# Reading a minibinder interface on a tRNA-binding domain

The surface this binder covers combines nonpolar side chains on beta strands, exposed backbone, and charged residues on nearby loops and a helix. It belongs to the tRNA-binding domain of the phenylalanine–tRNA ligase beta subunit from Pseudomonas aeruginosa.

Target sequence: AGAFSGVVVGEVLSTEQHPDADKLRVCQVSNGSETFQVVCGAPNVRAGLKIPFAMIGAELPDDFKIKKAKLRGVESFGMLCSAKELQISEENAGLLELPADAPVGQDVR

Starting design, a helical minibinder of 75 residues: NEVDKLKSPEEVRRYLRRMARRVLRKYGKDLELAQVVIEKRVQNAEEDLKDPKLKKAAREMLEDLREIIEELKRQ

Computed backbone of the complex, before any changes:
């Protein structure tokens, strides 16, 4: 399995359609302390979902650092992760869904 | 940093093309997830490149990759 850091349990508070990319979502994501705008392309993202949230400064496998980015004109302050990106599993499609009772803000490792 | 070794626009384009193909293979039919990862990685590379000519090549490659991804979505 790949090593990663800076990934916590996040909760999706809301989603809305990206204004310039119809299959991307603009999400508001909580880390338990703050709320962040994050652009996401996963078909399973929805309000209430617990997911691995790679915050700005996270280091993901294959030398992938998470920085502020702009996707089709909308800023993204982190990334919501699939199991494939974290190298936990190859079998999941979309975001890795964490249990409903996962404690928001806890380090995912 | 991997991009520090890139010395020409063509090397930048080749590097980003290879990266994009690896991400697309990883995500398969989850093209929108791949798109987000590819765009973030290209932006990281553009930010880390120092030479304006190389930064320009990365921005141009981002636009090319966007078109390729949209074409894949139509298949």
């Amino acid at each position: 399995a790949g090593a990663f850091s800076g990934v916590v349990v996040g909760e999706v508070l809301s989603t809305e359609q990206h204004p310039d990319a119809d299959k991307l979502r603009v999400c508001q994501v909580s880390n338990g302390s703050e709320t962040f705008q994050v652009v996401c392309g996963a078909p399973n993202v929805r309000a209430g979902l617990k997911i691995p949230f790679a915050m700005i400064g996270a280091e993901l496998p294959d030398d992938f650092k998470i920085k502020k980015a702009k996707l089709r004109g909308v800023e993204s302050f982190g990334m919501l992760c699939s199991a494939k990106e974290l190298q936990i599993s190859e079998e999941n499609a979309g975001l890795l869904e964490l249990p409903a009772d996962a404690p928001v803000g806890q380090d995912v490792r | 940093n991997e991009v520090d070794k890139l010395k020409s626009p063509e090397e930048v384009r080749r590097y980003l093309r290879r990266m994009a193909r690896r991400v697309l293979r990883k995500y398969g039919k989850d093209l929108e997830l791949a798109q987000v990862v590819i765009e973030k990685r290209v932006q990281n590379a553009e930010e880390d490149l120092k030479d304006p000519k190389l930064k320009k090549a990365a921005r141009e490659m981002l636009e090319d990759l966007r078109e390729i991804i949209e074409e894949l979505k139509r298949q």

Every structure and binding outcome here is predicted rather than measured. Each variant is built from, and compared with, the incumbent, meaning the best design so far.

## D30W, L33S and Q43E

Binder loop residue D30 only grazes the target. On helix 2, L33 rests against target G41, A42 and G94, while Q43 touches target A69 and hydrogen-bonds to the K70 backbone. Should D30W, L33S and Q43E together be avoided?

Not necessarily; predicted binding is about the same, and the incumbent stays. W30 meets target P43 and A93, and S33 hydrogen-bonds to the G41 backbone, but E43 loses the bond to K70. Gains and losses may cancel.

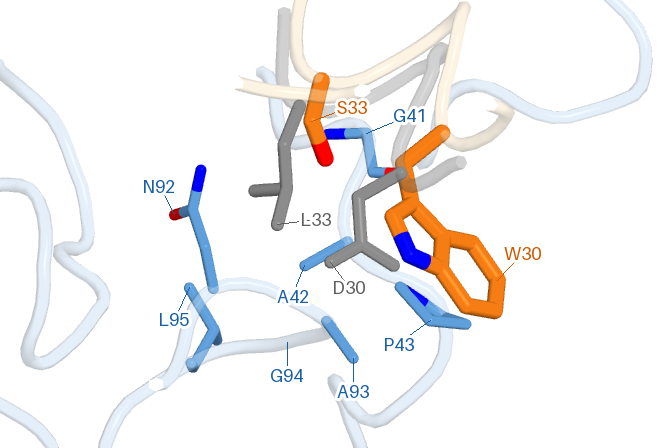
L33S and D30W near target G41, P43 and A93, with old side chains gray, new ones orange and target residues blue. The close-ups each come from a single predicted structure, whose polar contacts are dashed; the text goes by what most predictions agree on, which may be fewer bonds.

## R66Y

Binder R66, on helix 3, lies against the similarly charged target R72. With R66Y, would the binder hold on more firmly?

No, it is predicted to hold about as firmly, so R66 remains. Tyrosine keeps the contact without the repulsion, but binder E39 loses its salt bridge to target R72, perhaps offsetting the relief.

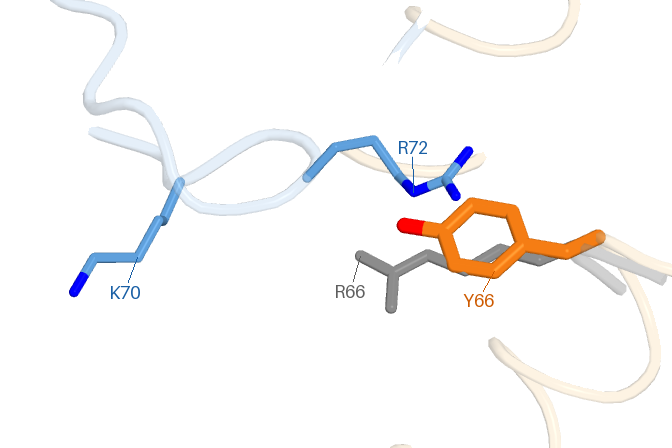
R66Y beside target K70 and R72.

## K26E, Q43N and L65F

Binder K26, on helix 1, touches target K84 and forms a salt bridge with E85. Binder Q43 bonds to target backbone, while L65, on helix 3, makes no lasting contact. Can I order K26E, Q43N and L65F without worrying about losing binding?

No, predicted binding drops sharply, and no reliable binding arrangement emerges. Glutamate at 26 could repel target E85, although any of the three substitutions may contribute.

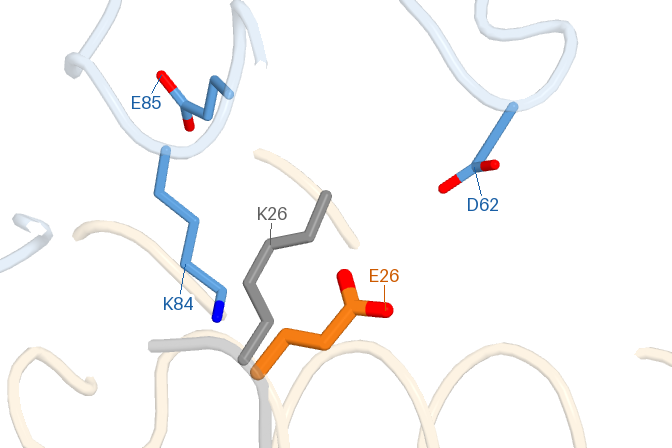
K26E with target D62, K84 and E85.

## V37Y

Binder V37, on helix 2, nestles against target F64 and M79. Should V37Y be avoided?

Yes, predicted binding falls steeply. The binder can no longer be placed with confidence, possibly because the tyrosine ring is too large for the space valine occupies.

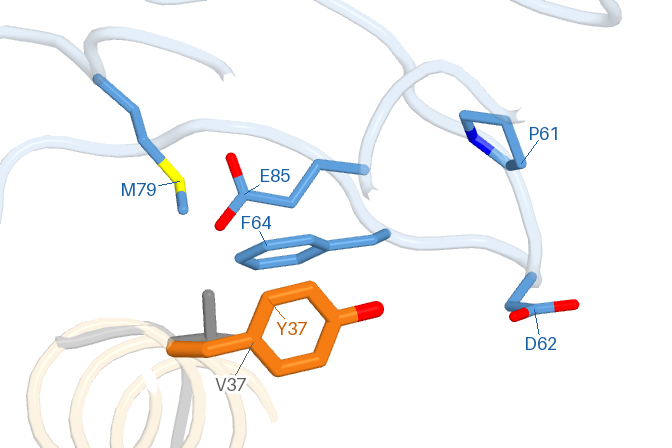
V37Y near target F64, M79 and E85.

## Y27Q, Q35W and R66Q

Binder Y27, on helix 1, hydrogen-bonds to target S82 and E85. Binder Q35, on helix 2, skims target L24 and R72, and binder R66 also meets R72. Would Y27Q, Q35W and R66Q give a firmer hold?

No, the modelled hold is far weaker, with no dependable complex to inspect. Glutamine may fall short of the tyrosine's partners, or tryptophan may crowd the interface; the effects cannot be separated.

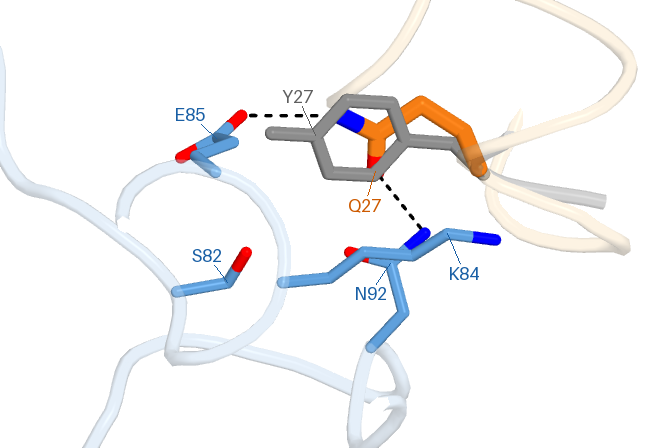
Y27Q with target S82, K84, E85 and N92.

## R41I and R66W

Binder R41, on helix 2, hydrogen-bonds to the backbone of target D62 and lies against F64, while binder R66 borders target R72. Can I order R41I with R66W and expect to keep binding?

No, binding is predicted to be much poorer, and the binder's position becomes uncertain. Isoleucine cannot make arginine's side-chain hydrogen bond, a plausible cost, though R66W may share the blame.

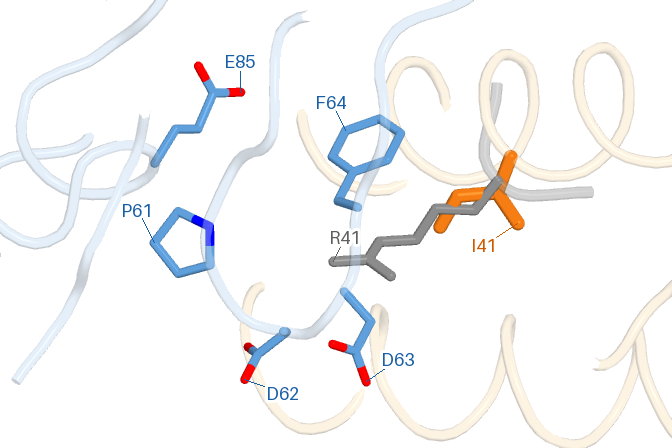
R41I near target D62, D63 and F64.

## R41H

Binder R41 reaches the backbone of target D62 in an acidic loop. Should R41H, on its own, be avoided in this incumbent?

Yes, computed binding drops a long way, leaving no trustworthy placement. Histidine is shorter and mostly uncharged, so it probably gives up a link on which this incumbent depends.

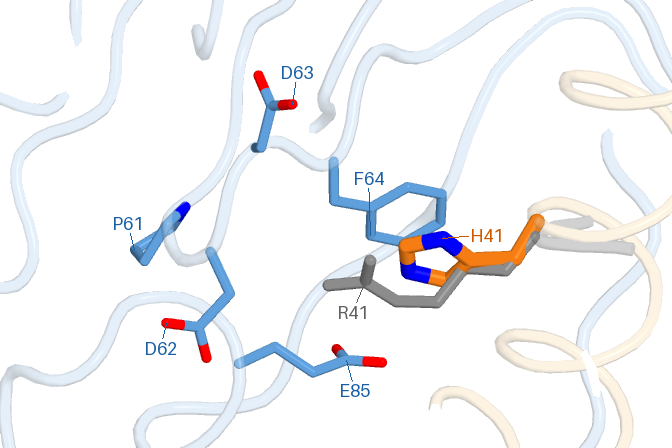
R41H beside target D62, D63 and F64.

## V36L

Binder V36, on helix 2, sits against target L71. Had the design carried V36L, would it grip more firmly?

No, far less firmly, according to the prediction. No convincing complex forms. Since both residues are nonpolar, leucine's extra length or different branching is the likely trouble.

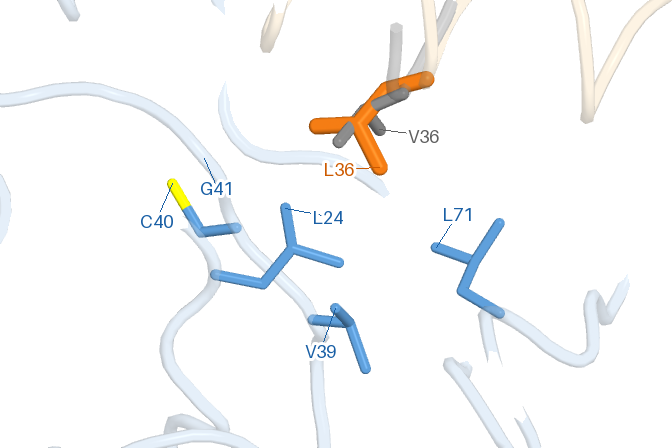
V36L among target L24, C40 and L71.

## K40H

Binder K40, on helix 2, lies across target F64 and M79 and hydrogen-bonds to S76 and the G78 backbone. Can I order K40H without fear of losing binding?

Yes, binding is expected to improve, and this variant becomes the incumbent. H40 contacts target F64 and A69, and binder V36 now reaches target M79. This largely nonpolar patch may prefer a mostly neutral ring to a charge, even at the price of hydrogen bonds.

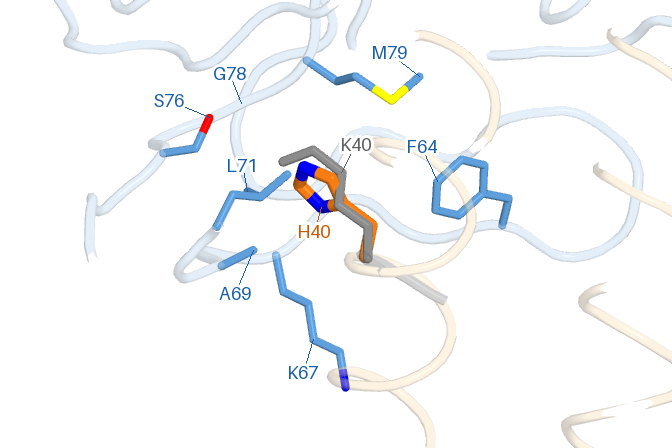
K40H with target F64, A69, S76 and M79.

## E70D

Binder E70, on helix 3, forms a salt bridge with target R72. Should E70D be avoided?

Not necessarily; it is predicted to be neutral, and is not carried forward. Aspartate keeps the bridge, suggesting that the pairing tolerates a shorter acid.

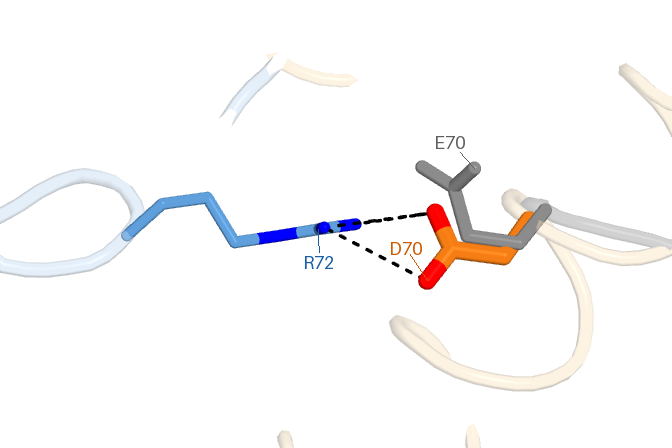
E70D opposite target R72.

## L33M, H40M and E47S

Along binder helix 2, L33 touches target G41, A42 and G94, H40 meets target F64 and A69, and E47 pairs with target K67. Would L33M, H40M and E47S make the binder hold more firmly?

Yes, slightly more firmly in the model, making this the incumbent. M33 touches target A42, P43 and G94, M40 fits against target F64, I66 and M79, and S47 gives up the salt bridge. Flexible methionines may suit these nonpolar surfaces, but no single substitution can take the credit.

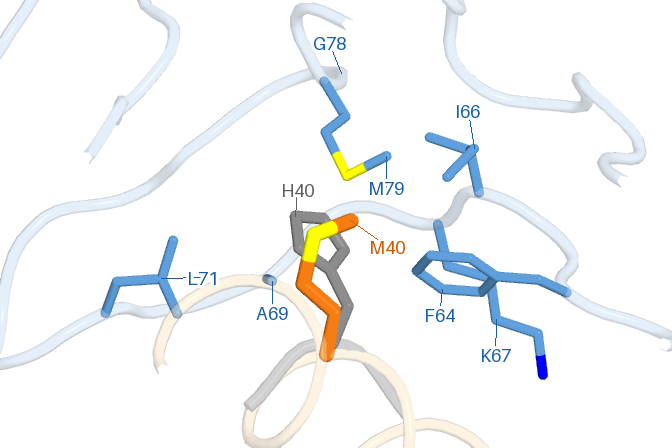
H40M near target F64, I66 and M79.

## D30L and E32G

Binder D30 brushes target P43, A93 and G94 from its loop, and binder E32, on helix 2, leans on target K23, L24 and G41. Can I order D30L with E32G without sacrificing binding?

Yes, predicted binding improves slightly, and both pass into the incumbent. L30 settles against target P43, N92 and A93, while G32 makes little contact. Binder M33 gains a backbone-to-backbone hydrogen bond with target G41, and binder Y27 a bond with target N92. Added nonpolar contact and a closer backbone fit may both help.

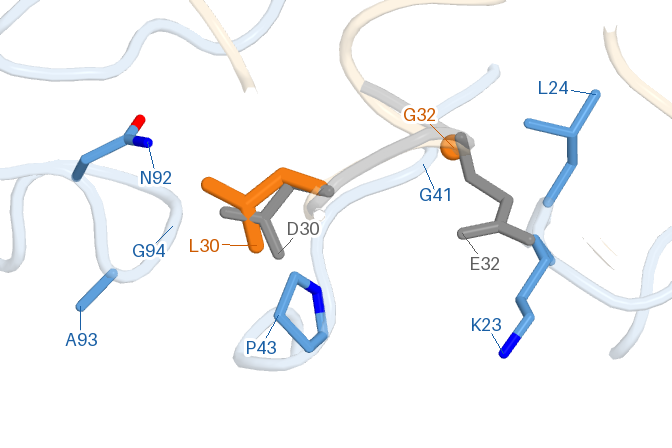
D30L and E32G with target K23, G41, P43 and A93.

## G32E

Binder G32 scarcely reaches target K23, L24 and G41. Should G32E, which restores the starting residue, be avoided?

Not necessarily; predicted binding hardly moves, and G32 stays. Glutamate regains its contacts, while binder M33 loses its backbone bond to target G41. The tie suggests that L30 accounts for more of the preceding gain than G32 does.

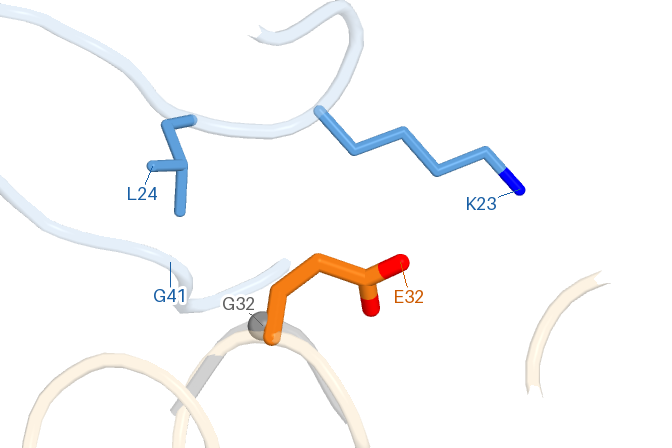
G32E beside target K23, L24 and G41.

## M33G

Binder M33 touches target A42 and G94 and bonds through its backbone to G41. Would M33G tighten the hold?

No, the computed hold is about as firm, and M33 is retained. Glycine loses the side-chain contacts but keeps the backbone bond, so the side chain appears dispensable here.

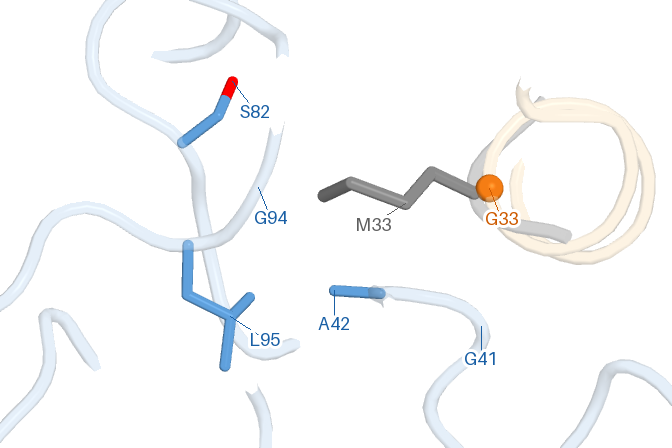
M33G near target G41, A42 and G94.

## R41H in the current incumbent

Binder R41 still bonds to the target D62 backbone and touches F64. Can I order R41H in this background without losing binding?

Yes, binding is predicted to hold steady, though the incumbent keeps R41. Histidine stays against target F64 but lacks the hydrogen bond. The same substitution is very costly in the starting design, so the changes adopted since then probably reduce reliance on that bond.

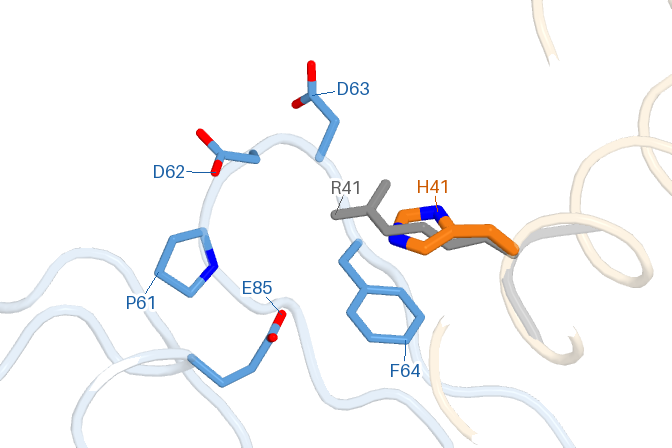
R41H with target P61, D62 and F64.

## V37Q

Binder V37 remains against target F64 and M79. Should V37Q be avoided?

Not necessarily; modelled binding is similar, and the incumbent stands. Q37 touches target F64 and hydrogen-bonds to E85, while binder K26 loses its bridge to E85. Glutamine may bend into a space that tyrosine cannot, although the two are tested in different backgrounds.

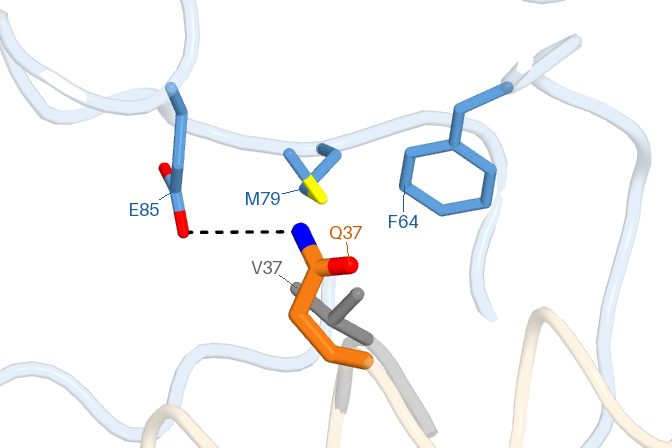
V37Q among target F64, M79 and E85.

## V37N and N44L

Binder V37 contacts target F64 and M79. Farther along helix 2, N44 hydrogen-bonds to the target K65 backbone and touches K67. Had the design included V37N and N44L, would it hold more firmly?

No, about as firmly by prediction, so neither is kept. N37 makes only glancing contact, while L44 loses the hydrogen bond but lies against target F64, K65 and K67. Its wider contact may compensate for the losses.

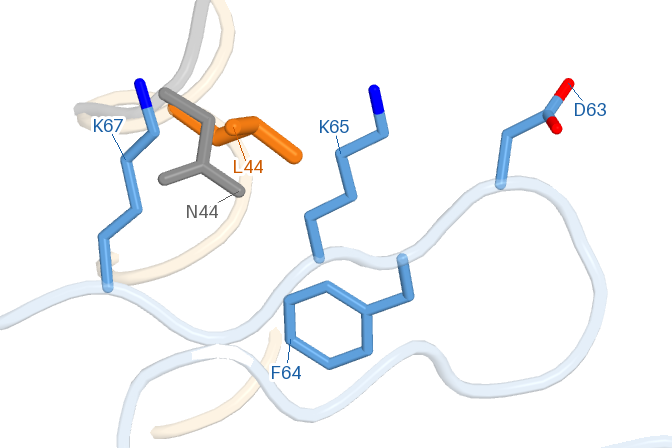
N44L near target F64, K65 and K67.

## The resulting design

The best design overall is the incumbent established by D30L and E32G: NEVDKLKSPEEVRRYLRRMARRVLRKYGKLLGMAQVVIEMRVQNAESDLKDPKLKKAAREMLEDLREIIEELKRQ

Relative to the start, it carries D30L, E32G, L33M, K40M and E47S. It is predicted to bind far better, with a confidently modelled interface.

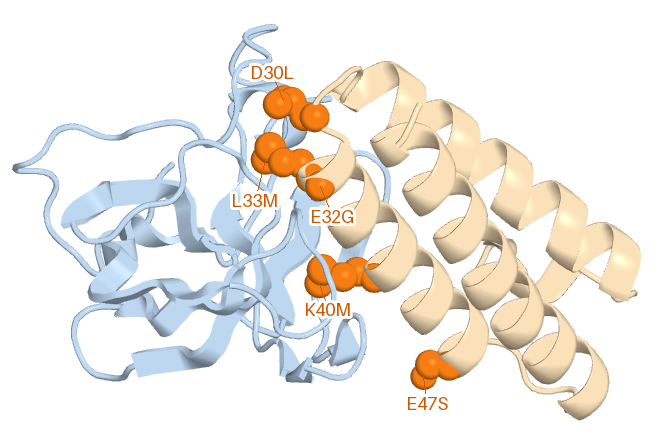
The whole final complex, with the target pale blue, the binder pale orange and side chains that differ from the start as orange spheres.

## What this target wants from a binder

The predictions favor a helix 2 that presents a nonpolar face to target F64, I66 and M79: compact valines at binder positions 36 and 37, and histidine or methionine rather than lysine at 40. Leucine at binder position 30 appears to extend that face toward target P43 and A93.

Polar contacts surround this core. Binder K26 and Y27 engage target E85, and binder R41, Q43 and N44 bond to exposed target backbone. Acids at binder positions 48 and 70 pair with target K67 and R72, respectively. Binder positions 32, 33 and 66 each tolerate quite different side chains.

The predictions argue against leucine at 36, tyrosine at 37 and, less certainly because other substitutions accompany them, K26E and Y27Q. All of those losses arise in the starting design, and background matters: histidine at 41 is very damaging there, yet tolerated once the surrounding interface has improved.